Designing a nanobody against propanediol dehydratase reactivation protein

The target is propanediol dehydratase reactivation protein from Enterobacteriaceae, possibly just one domain of it, and the binder is a nanobody.

Target sequence: MESNHNLPAIVITTLGCHISEWQHVLLGIEEEGIPWVVQEQEAGEVIYQAWLAASRSPLLVGIACDREKLIVHYKNLPHQRRFLR

Starting nanobody: QVQLVESGGGLVQAGGSLRLSCAASGRTLSRYIIGWFRQAPGKERESVAAINLRDGSTHYADSVKGRFTISRDNSKNTVYLQMNSLKPEDTAVYYCAALDITKLGPRADYDYWGQGTQVTVSS

The target's site combines a helical face (Ile47, Tyr48, Gln49, Trp51, Leu52, Ser55, Arg56), strands (Val11, Thr13, Val37 through Gln41) and loop residues Glu42, Glu45 and Lys75. Numbering runs sequentially along each chain, without an antibody scheme.

Every structure and outcome here is computed, with effects taken from comparisons of modelled interfaces rather than measurements. A script picks the nanobody edits, and each variant is compared with the reference, the best design so far.

1. What do His59Tyr in CDR2 and Leu104Ala in CDR3 do together? Prediction: the variant scores below the reference. Tyr59 keeps histidine's contacts with target Tyr48 and Trp51 and adds Ile47, but Ala104 gives up leucine's hold on target Val11 and Arg56. Binder Ser57 also loses its hydrogen bond to target Lys75. Lost hydrophobic contact may contribute, though neither edit is isolated.

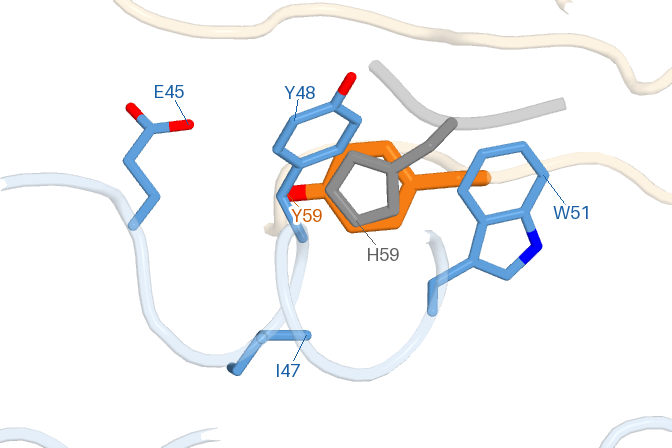
His59Tyr beside target Glu45, Ile47, Tyr48 and Trp51, with the old side chain gray, the new one orange and target residues blue. Throughout, dashed lines are the polar contacts of just the one model drawn; the discussion ignores those that don't recur across predictions.

2. How does Leu99Thr in CDR3 fare? Prediction: it comes out ahead and becomes the reference. Leucine lies against target Leu52 and Arg56, whereas threonine hydrogen-bonds to Arg56. A small polar side chain seems to suit the arginine, even though binder Lys103 loses its backbone bond to that residue.

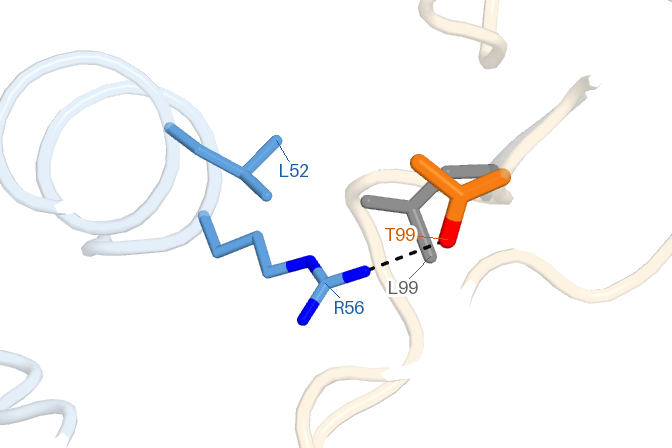
Leu99Thr with target Leu52 and Arg56.

3. What happens with Ile33Tyr in CDR1 and Arg107Tyr in CDR3? Prediction: the variant scores far below the reference. Before the edits, Ile33 touches target Trp51 and the backbone of Arg107 bonds to target Gln39. Afterward the nanobody cannot be placed reliably, so its contacts are unknown. Either ring might crowd the interface.

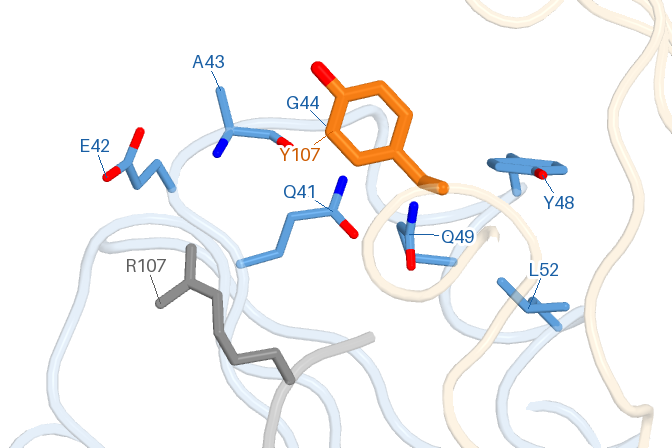
Arg107Tyr, laid onto the reference pose, near target Gln41, Glu42, Tyr48, Gln49 and Leu52.

4. What comes of Ile51Asp in CDR2 with Asp109Tyr in CDR3? Prediction: the pair is expected to destabilize the complex greatly. Both positions are peripheral: 51 loses a faint contact with target Trp51, and 109 still only grazes target Arg56. Binder Arg107 loses its backbone bond to target Gln39. These changes hardly explain so large a drop, but Ile51 usually faces a nanobody's core, where a charge could disturb the fold.

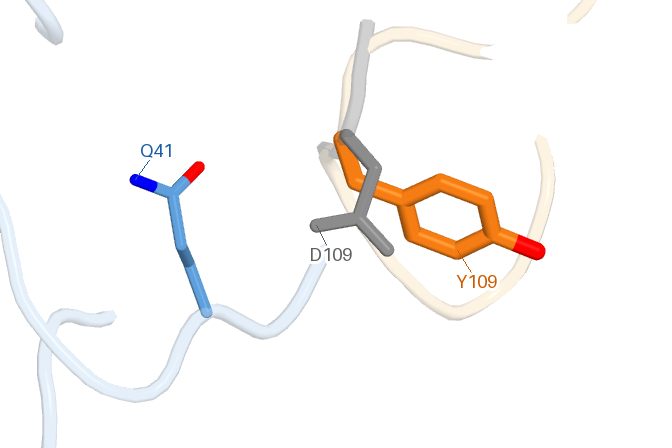
Asp109Tyr near target Gln41.

5. How do Leu104Ile and Asp109Gly, both in CDR3, compare? Prediction: the variant scores about level with the reference, which stays. Isoleucine meets target Gln39 in place of leucine's Val11 and Arg56, while glycine, like aspartate, only brushes target Gln41 and Arg56. A similarly sized aliphatic residue seems acceptable at 104, at least in this pairing.

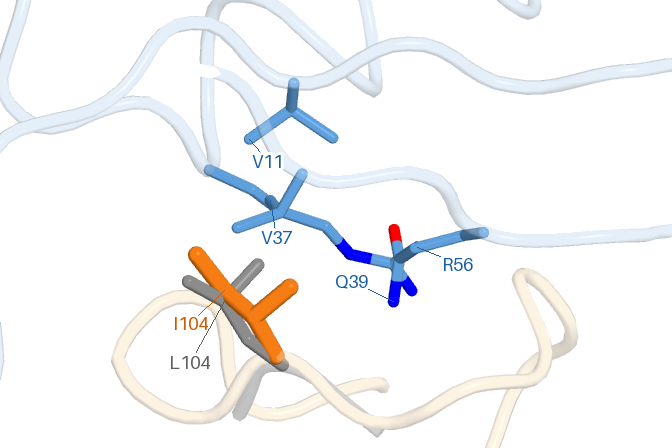
Leu104Ile with target Val11, Val37, Gln39 and Arg56.

6. What about Ile33Val in CDR1 with Ser57Asp in CDR2? Prediction: computed affinity rises, and both edits are carried forward. Valine keeps isoleucine's contact with target Trp51 and adds Leu52. Where serine hydrogen-bonds to target Lys75, aspartate forms a salt bridge, and it also leans on and hydrogen-bonds to Trp51. Binder Phe37 and Ala50 gain contact with target Tyr48. Charge pairing and a closer fit are both plausible causes, and the credit cannot be divided.

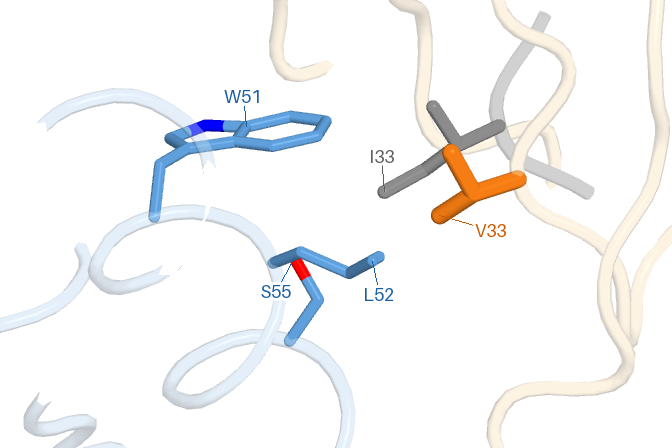
Ile33Val with target Trp51, Leu52 and Ser55.

7. Where does Tyr110Met in CDR3 land? Prediction: it scores above the reference and replaces it. Tyrosine hydrogen-bonds to target Tyr48 and rests against it and Leu52, while methionine scarcely reaches either. Elsewhere, binder Ser47 gains a hydrogen bond to target Glu45, Asn52 meets target Trp51, and the Ala108 backbone bonds to target Arg56. Removing the ring may let the rest of the nanobody settle better.

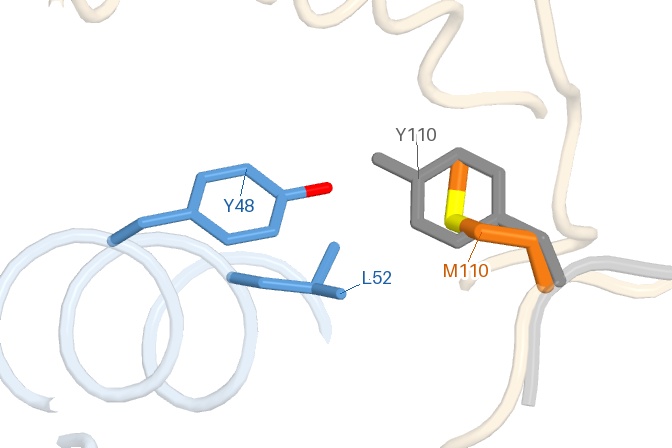
Tyr110Met with target Tyr48 and Leu52.

8. What is the effect of Asp55Ala in CDR2 plus Thr99Glu in CDR3? Prediction: the variant comes out far behind. Glu99 replaces threonine's hydrogen bond to target Arg56 with a salt bridge and touches target Leu52, but Ala55 forfeits the salt bridge to target Lys75. Binder Asn52 and Asp57 also lose packing against target Trp51, and Leu104 leaves target Val11. The new charge pair apparently cannot compensate, though either edit could be responsible.

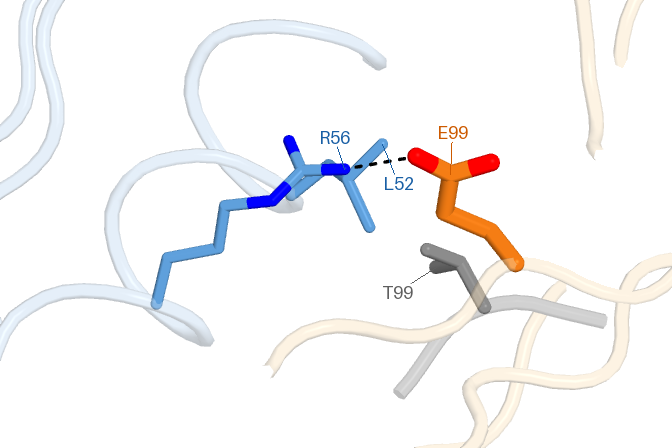
Thr99Glu with target Leu52 and Arg56.

9. What does Leu104Phe in CDR3 do alone? Prediction: modelled affinity falls sharply. The ring trades leucine's contacts with target Val11 and Arg56 for Ser3, Val37 and Gln39. Binder Ala108 loses its backbone bond to Arg56, while Asp100 gains one. Since isoleucine also leaves Val11 and Arg56 with little net effect, the ring's bulk is the likelier problem.

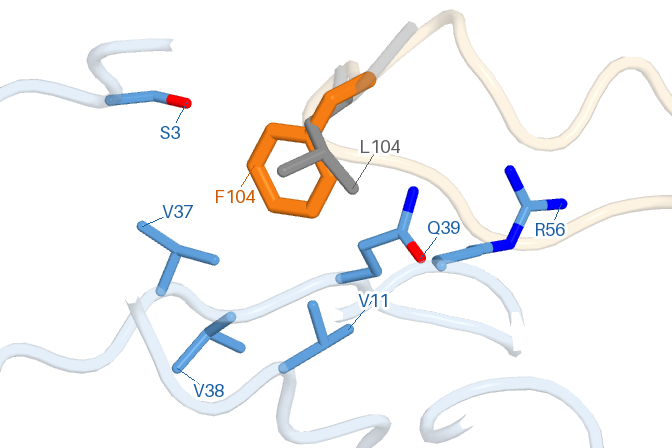
Leu104Phe among target Ser3, Val11, Val37, Gln39 and Arg56.

10. How does Pro106Asp in CDR3 fare? Prediction: there is essentially no change, and proline stays. Both residues hydrogen-bond to target Glu40 backbone to backbone, an interaction that needs no particular side chain.

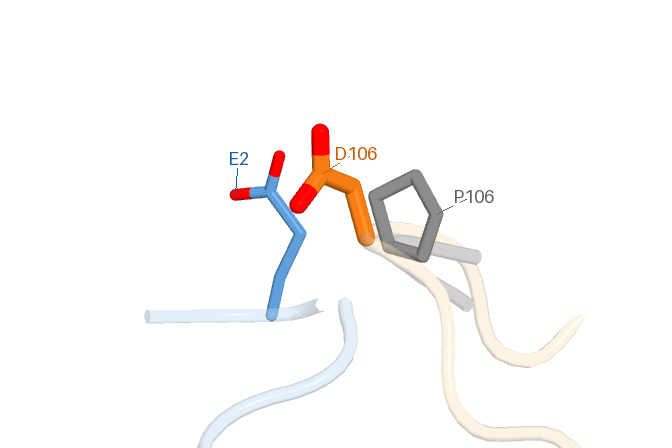
Pro106Asp near target Glu2.

11. What follows from Ala50Gly in CDR2? Prediction: the variant roughly ties with the reference and is not adopted. Removing the methyl group leaves only a faint contact with target Trp51, and binder Asn52 and Asp57 stop packing against that ring too. Those contacts appear individually dispensable.

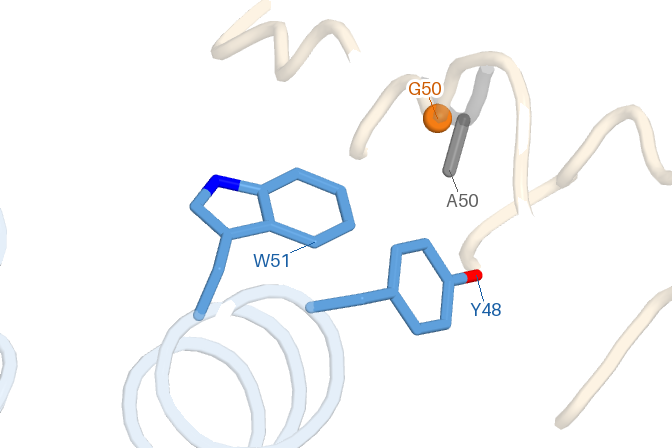
Ala50Gly with target Tyr48 and Trp51.

12. And Pro106Thr in CDR3? Prediction: it scores about the same, so the reference stands. The backbone bond to target Glu40 persists, and binder Asp109 approaches the like-charged target Glu42 without evident cost. This again suggests that the main chain does the work at 106.

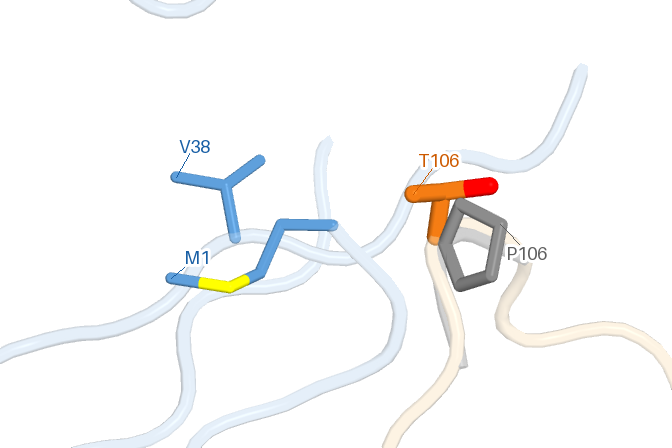
Pro106Thr near target Met1 and Val38.

13. What do Asn52Ser in CDR2 and Ala108Pro in CDR3 do? Prediction: together they are expected to destabilize the complex. Serine retains little of asparagine's contact with target Trp51. Pro108 loses alanine's contact with target Gln39 and its backbone bonds to Glu40 and Arg56, and binder Pro106 and Arg107 lose their bonds to the strand as well. Proline has no amide hydrogen to donate and restricts the backbone, which may undo the pairing, although serine could share the blame.

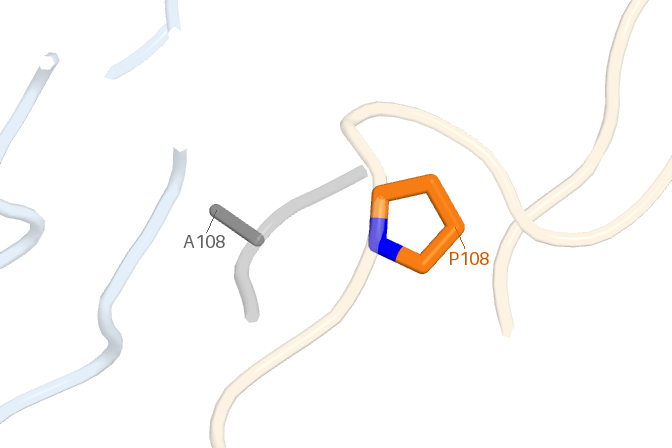
Ala108Pro, with the old binder laid onto the new pose and no target residue close enough to draw.

14. How does Arg54Pro in CDR2 with Leu104Tyr in CDR3 compare? Prediction: the variant comes out behind. Neither residue at 54 makes lasting contact with the target. Tyr104 keeps target Val11 and adds Val37 and Gln39, but leaves Arg56. The result is consistent with a ring fitting poorly here, though proline might also distort CDR2.

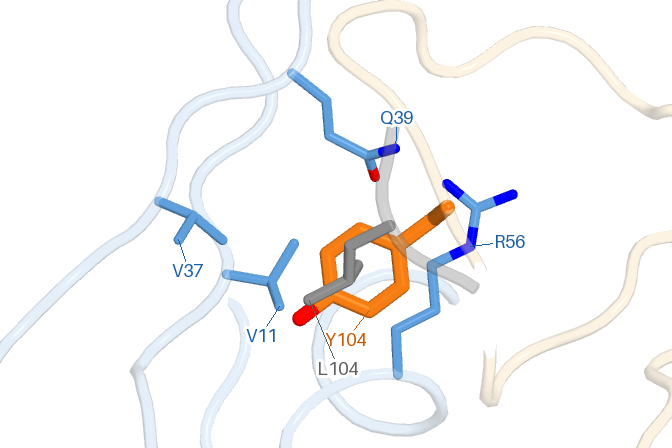
Leu104Tyr with target Val11, Val37, Gln39 and Arg56.

15. What about Ile51Phe and Asn52Leu, neighbors in CDR2? Prediction: computed affinity falls. Position 51 stays on the fringe of target Trp51, while Leu52 of the binder exchanges asparagine's close contact with that ring for glancing ones with it and target Lys75. Either edit may alter the loop's shape, and the contacts cannot say which.

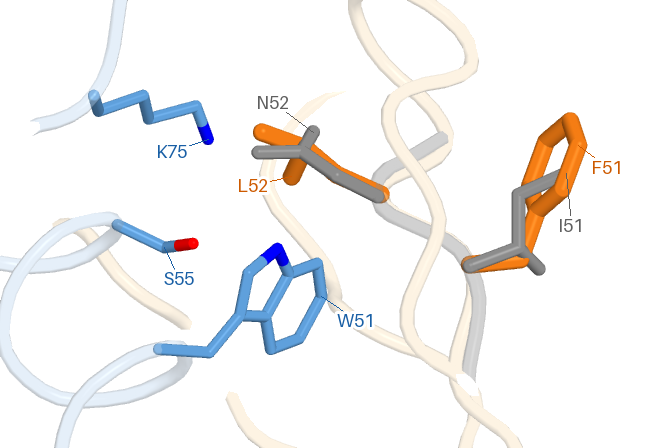
Asn52Leu and Ile51Phe near target Trp51, Ser55 and Lys75.

16. Where does Asp57Arg in CDR2 land? Prediction: it scores below the reference. Aspartate's salt bridge to target Lys75 and its interactions with Trp51 disappear. Arginine hydrogen-bonds to target Asn76 and the Lys75 backbone, but sets a positive charge beside the lysine's own. This isolated edit supports a preference for an acid over a base here.

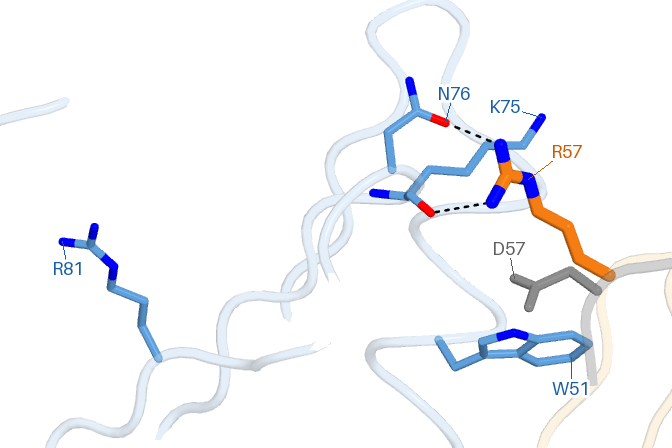
Asp57Arg with target Trp51, Lys75, Asn76 and Arg81.

17. What does Asn52Pro in CDR2 do? Prediction: it is expected to destabilize the complex severely. Proline touches target Trp51 just as asparagine does, but binder Asp55 and Asp57 both lose their salt bridges to target Lys75. The rigid residue probably reshapes the loop that presents those acids.

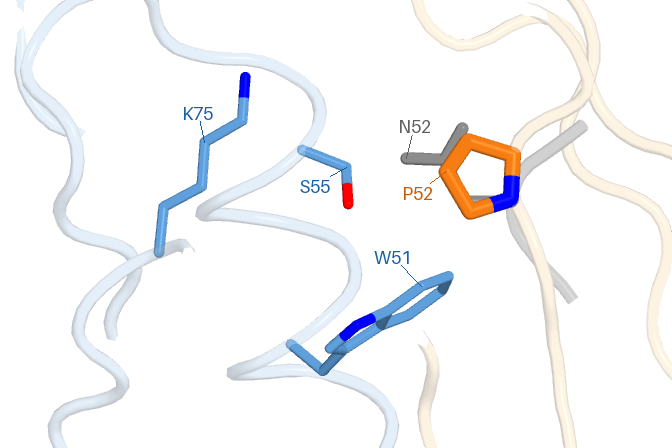
Asn52Pro with target Trp51, Ser55 and Lys75.

The best design overall is variant 7, carrying Ile33Val, Ser57Asp, Leu99Thr and Tyr110Met. It scores far above the start and its interface is predicted with confidence, though real binding is unknown.

Final nanobody: QVQLVESGGGLVQAGGSLRLSCAASGRTLSRYVIGWFRQAPGKERESVAAINLRDGDTHYADSVKGRFTISRDNSKNTVYLQMNSLKPEDTAVYYCAATDITKLGPRADMDYWGQGTQVTVSS

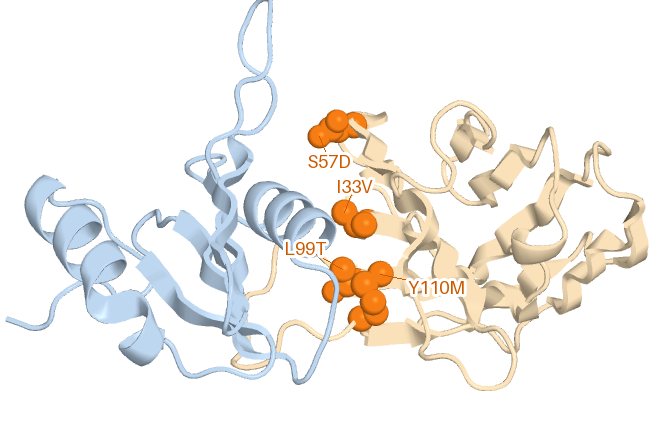
The final complex, with the target pale blue, the binder pale orange and side chains that differ from the start as orange spheres.

What does this target want from a binder? The predictions favor acids at binder positions 55 and 57 facing target Lys75, with asparagine retained at 52. Around target Tyr48, Trp51 and Leu52, the favored design uses compact Val33 and Ala50 alongside Phe37, Ser47 and His59, and methionine does better than tyrosine at 110. Near target Arg56, the predictions favor small, polar threonine at 99 and a mid-sized aliphatic residue at 104. The backbone of binder residues 105 to 108 pairs with target Gln39 and Glu40, leaving some freedom in the side chain at 106.

The clearest things to avoid in the models are proline at 52, arginine at 57 and phenylalanine at 104. Paired edits give less certain warnings against proline at 108, replacing Ile51, removing the acid at 55, and tyrosine at 33 or 107.